User: The target is the VPS37 C-terminal domain-containing protein from Macrostomum lignano, with this sequence: MYPNYSLYGGQPQSQQQPPPAYEVGAVACGGGSGLDSLLAQLKRMDKEELQKLLDSDDKVAEMTSSSGELQQLGQAKQTAMAANRQTAELNFALGPRIEESRRRLAALSDEADAQRAILLETRSRLESLNSAASPDTLLTLLEAACMEADEQAESVAEALATGSLDMAGFVRQYSEARQLYHLRRAKVDWLAKETH
The binder is an 86-residue minibinder, which starts as: MTIEKVKEEKEKQKENKERKEEFIENLFDYFSYLFKGYIKKLAYLQASKSDDDDDDEIDELMDELTDELIEFFKFYIKIIKIFEEI

Structure prediction before any mutation:
Amino acid sequence: MYPNYSLYGGQPQSQQQPPPAYEVGAVACGGGSGLDSLLAQLKRMDKEELQKLLDSDDKVAEMTSSSGELQQLGQAKQTAMAANRQTAELNFALGPRIEESRRRLAALSDEADAQRAILLETRSRLESLNSAASPDTLLTLLEAACMEADEQAESVAEALATGSLDMAGFVRQYSEARQLYHLRRAKVDWLAKETH
Amino acid sequence: MTIEKVKEEKEKQKENKERKEEFIENLFDYFSYLFKGYIKKLAYLQASKSDDDDDDEIDELMDELTDELIEFFKFYIKIIKIFEEI
Repeated sequence: MYPNYSLYGGQPQSQQQPPPAYEVGAVACGGGSGLDSLLAQLKRMDKEELQKLLDSDDKVAEMTSSSGELQQLGQAKQTAMAANRQTAELNFALGPRIEESRRRLAALSDEADAQRAILLETRSRLESLNSAASPDTLLTLLEAACMEADEQAESVAEALATGSLDMAGFVRQYSEARQLYHLRRAKVDWLAKETH
Repeated sequence: MTIEKVKEEKEKQKENKERKEEFIENLFDYFSYLFKGYIKKLAYLQASKSDDDDDDEIDELMDELTDELIEFFKFYIKIIKIFEEI
């Protein structure tokens, strides 16, 4: 369920003392920009190197362990453990809150993965339409996507009306659905103008 | 009687400390696991690029995934800092 490995950050976040210079091989980025550096590194790799990375969990772990974000989280972990030694007597009642936050983080990560998959599928469908379909066919499909976004907004409004969604949830979800509609509507309008 | 109560409180506090340390370690380990998954997903996307015209769209998606991972990082930092305060 959870990975057993602990990727050590090693040092508390600097409050009064700077940390020692951390070890970043030949890449002298100065720390703190690990994700941007990782993305750039991935974009420079050829397909053979990427396949080796995908086949080796050890290489992935090595790449992630060098990131500034994971190192900062490791430092935050060490600081929190030190604070725990100071306040241990009062924290039992707070355990349920931490568990809820962990569950929310996992759910958000799963939702992010699902949204990325939908985005990839949507881009693939648009690419296929752009390579194979006439502008009139594209307009028809985009109009259907606008209708789908409208149906999503109606579903969210119905959830409020039936009491399955509170007002705060409604405002967020309805606004998101309407933003999607307007984005798609703008694309329809733009395409109709360009093809006529 | 009083001595027994003091020993029971010490053992309870030791168990609470150990449980809290376990939660903090699990939070770190879980983020590390998620991070590796995101890096694999980014590597899959980069490897799926062709020499053709669709590379820019894949780059945009990779940037969006990276932004999402940054938001998870910020959330995990907040949770650990809340746990530090308690």
Structures and binding effects alike are presumably reasonable guesses from a computed model; none has been measured.

The first variant is Glu21Gln/Glu60Tyr. Glu21, in the binder's helix 1, rests against the target's Met81; Glu60, in helix 2, has no steady target contact. Briefly: Glu21Gln/Glu60Tyr and predicted binding?

Expert: Impairs it, plainly; the starting design remains the incumbent. Neither Gln21 nor Tyr60 gets a trustworthy placement in the model, so the contacts don't explain the drop, and the pair doesn't show which mutation matters.

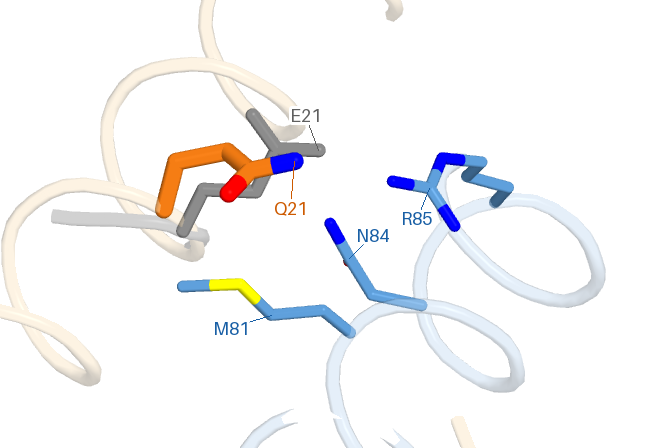
Glu21Gln laid onto the starting design's pose, with the old side chain gray, the new one orange and the target's Met81, Asn84 and Arg85 blue. Each close-up shows one of several predicted models, with close polar atoms joined by dashes; the text follows the consensus of the predictions, so the two can differ.

User: Next is Ile86His. Ile86 is the binder's last residue, in a loop, with only a marginal touch on the target's Thr87. If we make Ile86His, do we lose predicted affinity?

Expert: No, predicted affinity is about the same, and the incumbent stays. His86 has the same marginal touch on Thr87, although the pose shifts. A residue with so little contact probably has little to lose, even when a greasy side chain becomes a polar ring.

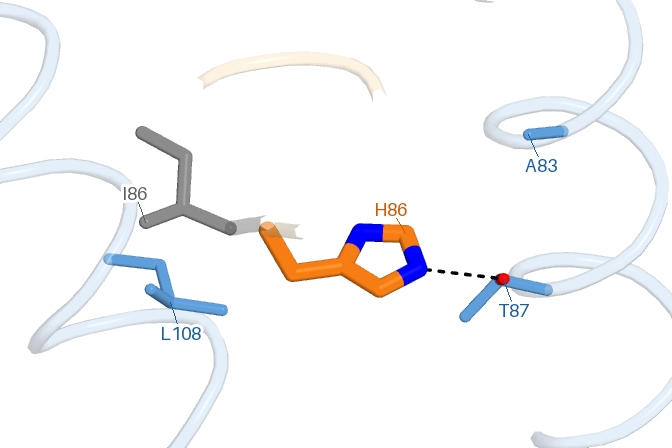
Ile86His, with the old binder laid onto the new pose, near the target's Ala83, Thr87 and Leu108.

User: Now Phe35Asn. Phe35, in helix 1, sits among the target's Leu35, Leu38, Thr64, Ser67 and Leu70. Is Phe35Asn harmful or helpful to the predicted complex with the target?

Expert: Harmful, by a plain margin, so the incumbent stays. The model can't place Asn35 reliably. As the only mutation here, it carries the whole effect: a small, polar side chain is probably a poor replacement for a large aromatic one in a site lined with leucines.

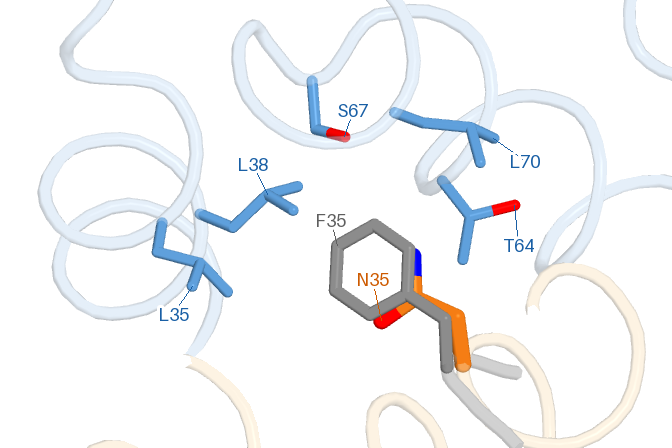
Phe35Asn laid onto the starting design's pose, with the target's Leu35, Leu38, Thr64, Ser67 and Leu70.

User: Lys17Tyr, then. Lys17 is in helix 1, and its backbone hydrogen-bonds to the target's Asn84; its side chain has no listed contact. Choose one label for the predicted effect of Lys17Tyr: beneficial, detrimental, or neutral.

Expert: Beneficial, plainly, and this variant becomes the incumbent. The backbone hydrogen bond remains, while Tyr17 now also lies against the target's Asn84, Arg85 and Ala88. The pose shifts, and the binder's Gln13 gains contact with the target's Phe92. The likely reason is that a broad aromatic side chain covers surface that the lysine left uncovered.

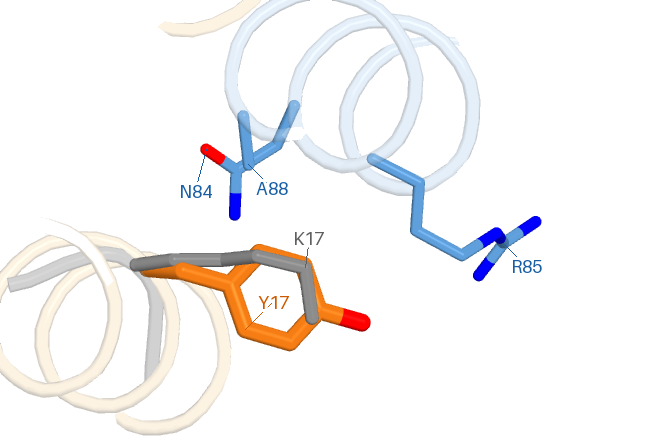
Lys17Tyr, with the old binder laid onto the new pose, beside the target's Asn84, Arg85 and Ala88.

User: On that incumbent, take Ala43Lys/Phe83Trp. Ala43, in helix 1, touches the target's Leu54; Phe83, in helix 2, has no steady target contact. Characterise the predicted effect of Ala43Lys/Phe83Trp on binding to the target.

Expert: Unfavourable: predicted binding suffers badly, and the incumbent stays. Neither new side chain is placed with any certainty. Lys43 would bring a long, charged chain to a spot where a small alanine met a leucine, which may be part of the trouble, but Phe83Trp could contribute too.

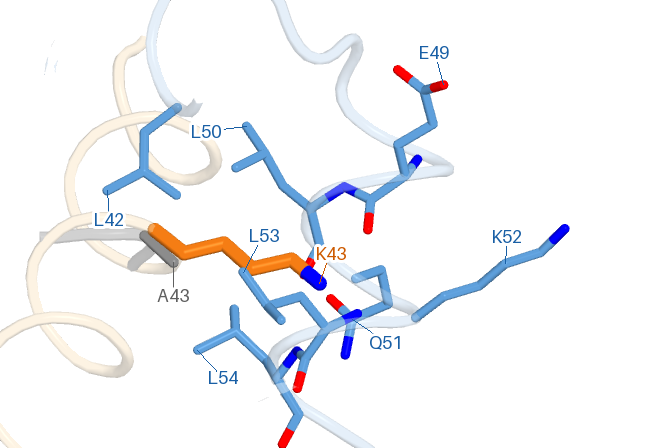
Ala43Lys laid onto the incumbent's pose, with target residues including Leu50, Leu53 and Leu54.

User: What about Tyr17Phe/Lys41Ile? Tyr17 has the contacts just described, with Asn84, Arg85 and Ala88; Lys41, also in helix 1, has no steady target contact. Briefly: Tyr17Phe/Lys41Ile and predicted binding?

Expert: Impairs it, by a large margin; Tyr17 and Lys41 stay. Phe17 keeps every listed contact of Tyr17, including the backbone hydrogen bond, and Ile41 still meets nothing. Elsewhere the pose shifts, and the binder's Ile39 trades the target's Val60 for Leu38. That is a small change beside so large a drop, so the contacts leave it mostly unexplained.

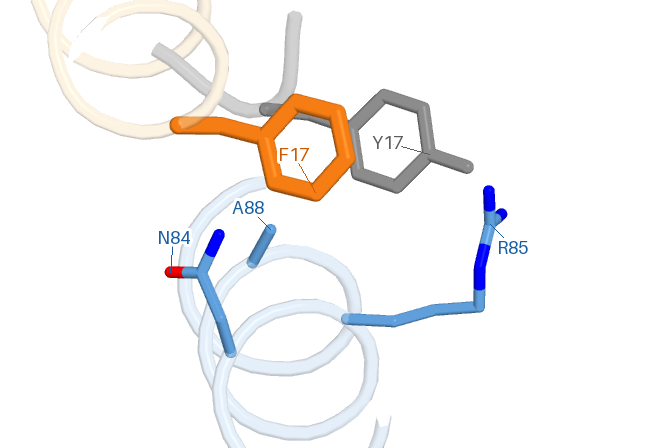
Tyr17Phe beside the target's Asn84, Arg85 and Ala88.

User: Phe28Leu/Phe72Asn next. Phe28, in helix 1, lies against the target's Leu70, Leu73, Gly74 and Lys77; Phe72, in helix 2, has no steady target contact. If we make Phe28Leu/Phe72Asn, do we lose predicted affinity?

Expert: Yes, predicted affinity falls plainly, and the incumbent stays. Leu28 keeps Leu73, Gly74 and Lys77 but loses Leu70, and Asn72 makes no contact. Leucine is smaller than phenylalanine and probably fills the site less well, though the loss of Phe72 may also count.

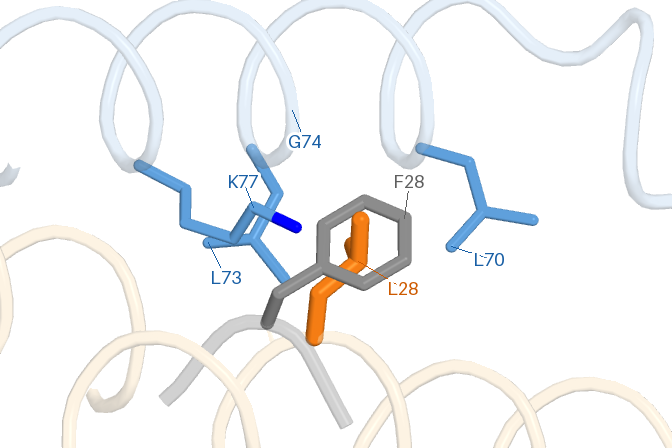
Phe28Leu with the target's Leu70, Leu73, Gly74 and Lys77.

User: Consider Leu42Lys/Glu68Gln. The binder's Leu42, in helix 1, meets the target's own Leu42; the binder's Glu68, in helix 2, has no steady target contact. Is Leu42Lys/Glu68Gln harmful or helpful to the predicted complex?

Expert: Harmful, and strongly so; the incumbent stays. The model settles on no dependable position for Lys42 or Gln68. Putting a charge where two leucines met is a likely cost, but the variant doesn't separate it from Glu68Gln.

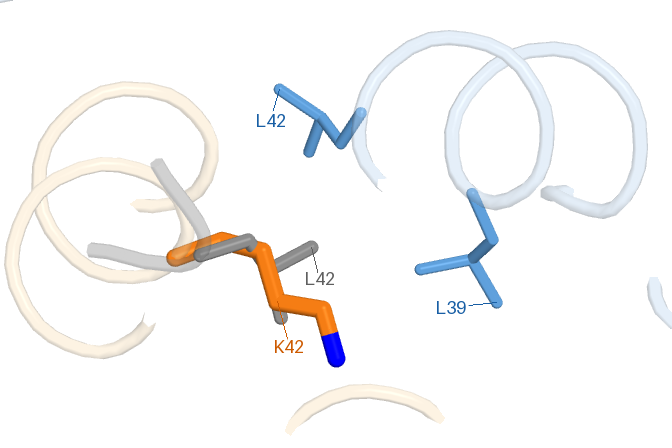
Leu42Lys with the target's Leu39 and Leu42.

User: Glu9Tyr/Lys20Ile. Both positions are in helix 1. Glu9 forms a salt bridge with the target's Arg102; Lys20 touches Asn84 and hydrogen-bonds to it. Choose one label for the predicted effect: beneficial, detrimental, or neutral.

Expert: Beneficial, plainly, and this variant becomes the incumbent. Tyr9 gives up the salt bridge, but its side chain hydrogen-bonds to the backbone of the target's Asn91 and rests on Asn91 and Gly95. Ile20 loses the hydrogen bond yet still touches Asn84. The pose shifts, and the binder's Ile77 gains the target's Gln72. Tyr9's new contacts may outweigh the lost polar ones, but the two mutations can't be credited separately.

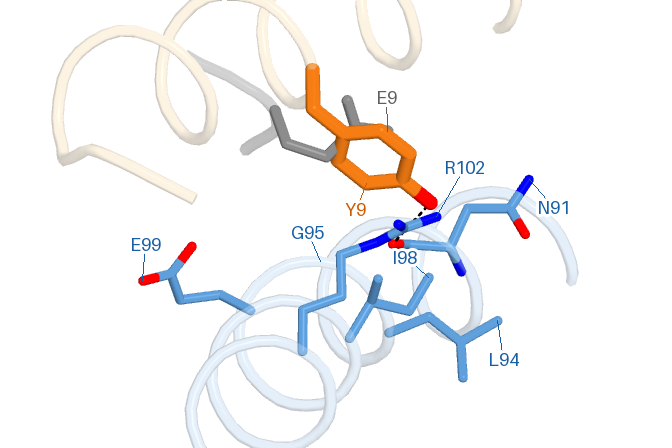
Glu9Tyr with target residues including Asn91, Gly95 and Arg102.

User: Now Met1Ser/Glu84Leu. Met1, in the loop that opens the binder, touches the target's Glu99, and its backbone hydrogen-bonds there; Glu84, in helix 2, lies against Thr79 and Ala80. Characterise the predicted effect of Met1Ser/Glu84Leu on binding.

Expert: Unfavourable: predicted binding suffers badly, so the incumbent stays. Ser1 loses all steady contact with the target, while Leu84 keeps both of its neighbours. The pose shifts, and Ile77 loses Gln72 again. The lost contacts at position 1 may contribute, though Glu84Leu isn't cleared by this result.

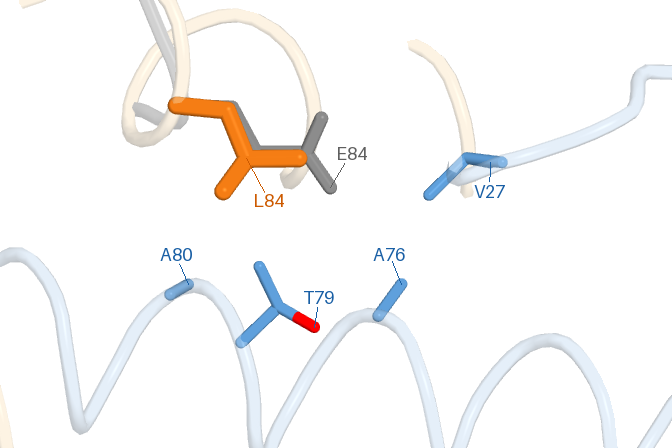
Glu84Leu with the target's Val27, Ala76, Thr79 and Ala80.

User: Lys10Asn/Phe31Gln, both in helix 1. Lys10 only grazes the target's Phe92; Phe31 sits against Leu70 and Leu73. Briefly: Lys10Asn/Phe31Gln and predicted binding?

Expert: Impairs it, by a large margin; the incumbent stays. Asn10 grazes Phe92 just as Lys10 did. Gln31 keeps Leu73 but loses Leu70, and a few gains elsewhere, such as the binder's Phe35 reaching Leu70, don't rescue the variant. A polar side chain probably suits this pair of leucines less well than an aromatic ring.

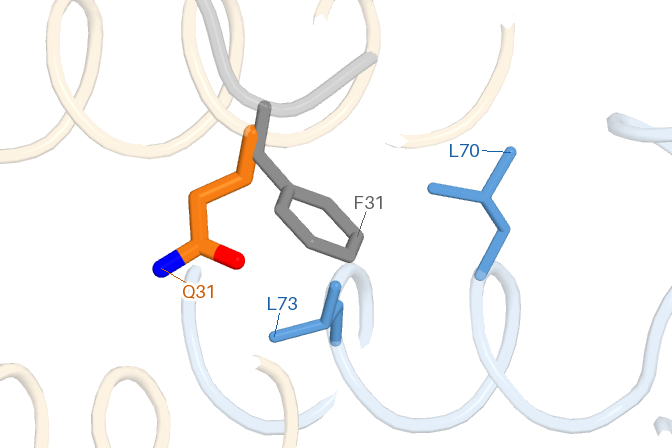
Phe31Gln with the target's Leu70 and Leu73.

User: Phe31Gln again, this time with Phe73Leu. Phe31 has the same two leucines as before; Phe73, in helix 2, touches the target's Glu69 and Gln72. If we make Phe31Gln/Phe73Leu, do we lose predicted affinity?

Expert: Yes, predicted affinity falls far, and the incumbent keeps both phenylalanines. Neither new side chain has a reliable placement. This is the second poor result containing Phe31Gln, which fits the idea that position 31 needs a nonpolar group, but Phe73Leu may add to the loss.

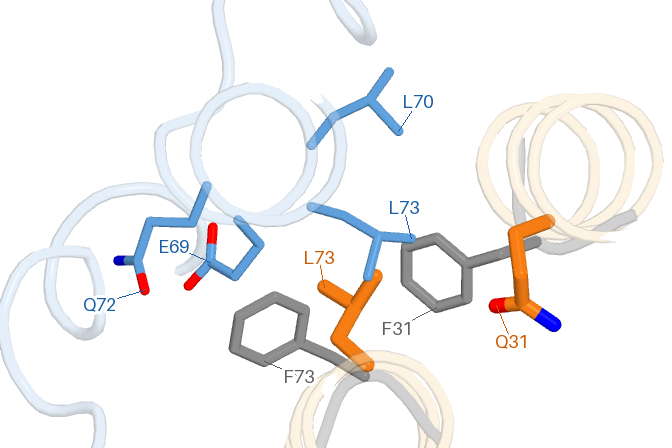
Phe31Gln and Phe73Leu laid onto the incumbent's pose, with the target's Glu69, Leu70, Gln72 and Leu73.

User: Back to position 17, with Tyr17Trp/Glu71Tyr. Tyr17 still holds Asn84, Arg85 and Ala88; Glu71, in helix 2, has no steady target contact. Is Tyr17Trp/Glu71Tyr harmful or helpful to the predicted complex?

Expert: Harmful, plainly, so the incumbent stays. Trp17 keeps all of Tyr17's contacts, Tyr71 reaches the target's Pro18 and Pro19, and the binder's Glu21 gains a salt bridge with Arg85. By contacts alone this looks like a gain, so they don't explain the result.

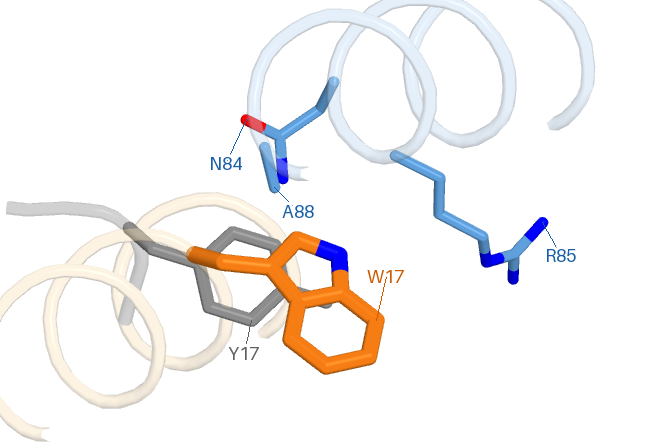
Tyr17Trp beside the target's Asn84, Arg85 and Ala88.

User: Phe28Met/Asp51Met. Phe28 has the same four neighbours as before, Leu70, Leu73, Gly74 and Lys77; Asp51, in the loop between the helices, has no steady target contact. Choose one label for the predicted effect: beneficial, detrimental, or neutral.

Expert: Detrimental, strongly, and the incumbent stays. The model offers no firm position for either methionine. Like leucine, methionine lacks phenylalanine's aromatic ring, which may matter at position 28, but Asp51Met also removes a charge and could share the blame.

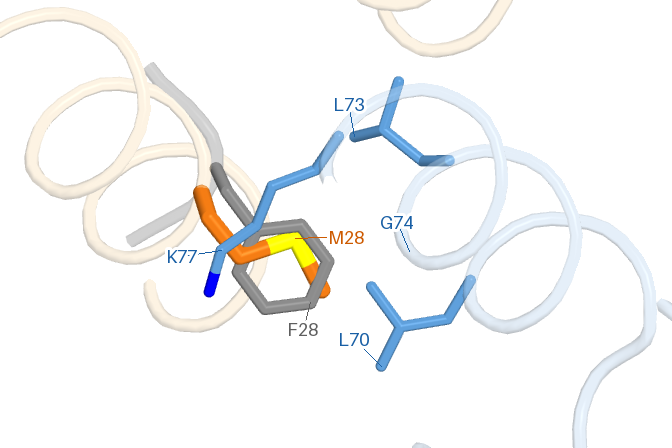
Phe28Met laid onto the incumbent's pose, with the target's Leu70, Leu73, Gly74 and Lys77.

User: A single mutation, Ala47Val. The binder's Ala47, near the end of helix 1, touches the target's Leu50. Characterise the predicted effect of Ala47Val on binding to the target.

Expert: Unfavourable: predicted binding suffers plainly, and Ala47 stays. Val47 keeps Leu50 and adds the target's Lys47, while the pose shifts. More contact doesn't bring a better result here; perhaps the bulkier side chain disturbs a close fit.

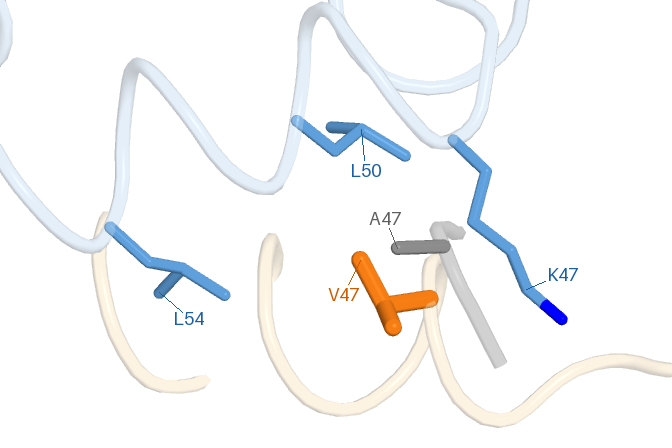
Ala47Val with the target's Lys47, Leu50 and Leu54.

User: Glu21Gln returns, now with Lys36Arg; both are in helix 1. Glu21 touches the target's Met81, and Lys36 lies along Val60, Ala61 and Thr64. Briefly: Glu21Gln/Lys36Arg and predicted binding?

Expert: Improves it, plainly, and this variant becomes the incumbent. Gln21 keeps Met81 and adds a hydrogen bond to Asn84; Arg36 keeps all three of its neighbours and the positive charge. The binder's Phe35 gains Leu70, while its Gln46 loses the target's Leu42. The new hydrogen bond may help, but credit belongs to the pair. Glu21Gln appeared earlier in a losing variant, with a different partner and an earlier incumbent.

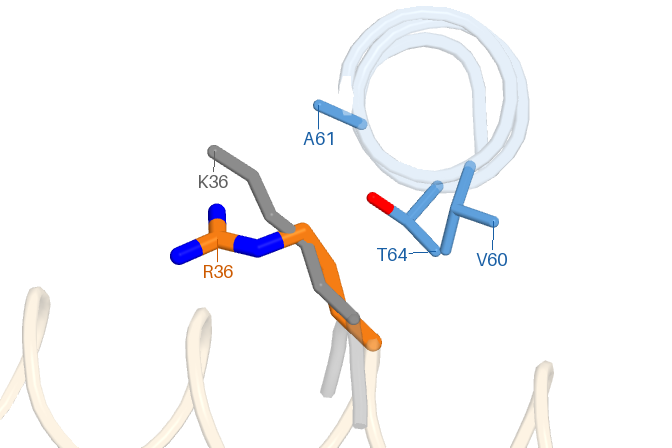
Lys36Arg with the target's Val60, Ala61 and Thr64.

User: Lastly, Ile20Val/Ile86Thr. Ile20, in helix 1, touches the target's Asn84; Ile86, at the binder's end, only grazes Thr87. If we make Ile20Val/Ile86Thr, do we lose predicted affinity?

Expert: No, predicted affinity is about the same, and the incumbent stays. Val20 still touches Asn84, and Thr86 makes a fuller contact with Thr87. Isoleucine and valine are close in size and both nonpolar, so a small effect at position 20 is unsurprising.

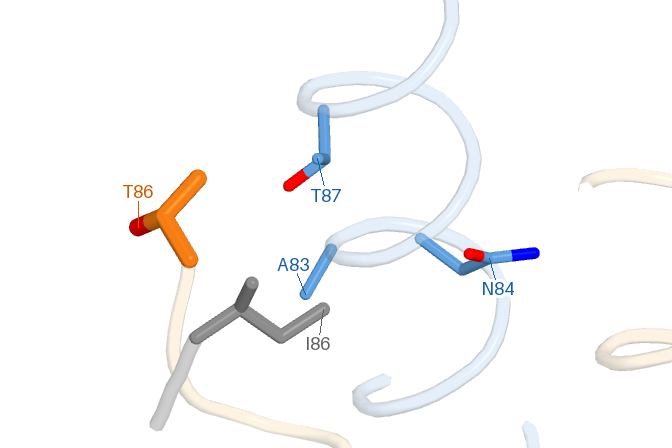
Ile86Thr with the target's Ala83, Asn84 and Thr87.

User: Which design finishes as the best, and what does this target want from a binder?

Expert: The best is the Glu21Gln/Lys36Arg variant, which also carries Glu9Tyr, Lys17Tyr and Lys20Ile. It is predicted to be far better than the start. Its sequence: MTIEKVKEYKEKQKENYERIQEFIENLFDYFSYLFRGYIKKLAYLQASKSDDDDDDEIDELMDELTDELIEFFKFYIKIIKIFEEI

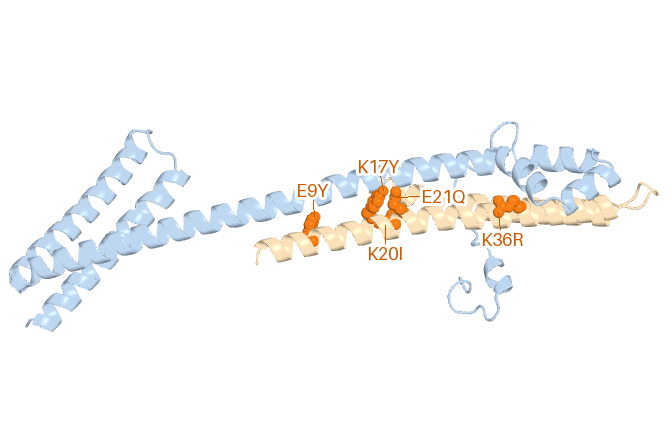
The whole final complex, with the target pale blue, the binder pale orange and the side chains that differ from the start as orange spheres.

The predictions favor a helix 1 that lays nonpolar side chains along the target's helices. At its centre, Phe28, Phe31 and Phe35 cover Leu70 and its neighbours, including Leu73 and Leu35. Keep these large and aromatic: Phe35Asn fails alone, while the losses at 28 and 31 come with partner mutations.

Further along, small Ala43 and Ala47 and nonpolar Leu42 face target leucines. Avoid added bulk at 47, and be wary of lysine at 42 or 43, where the evidence comes from pairs.

Toward the start of helix 1, the target offers Asn84, Arg85, Ala88, Asn91 and Gly95. Tyrosine suits position 17, with clear support over lysine and less certain support over phenylalanine and tryptophan. Tyr9, Ile20, Gln21 and Arg36 belong to winning pairs, so their separate worth is unknown; valine seems to serve about as well at 20.

Charges fit where they have partners: in the final model, Glu25 pairs with the target's Lys77, Lys40 with Asp57, and Asp59 with Lys43, though no variant tests these. Helix 2 adds nonpolar contacts through residues such as Leu69, Ile70 and Ile77. Position 86 tolerates change.

Finally, a contact count is a poor guide by itself: Ala47Val and Tyr17Trp/Glu71Tyr both add contacts, yet are predicted to bind less well.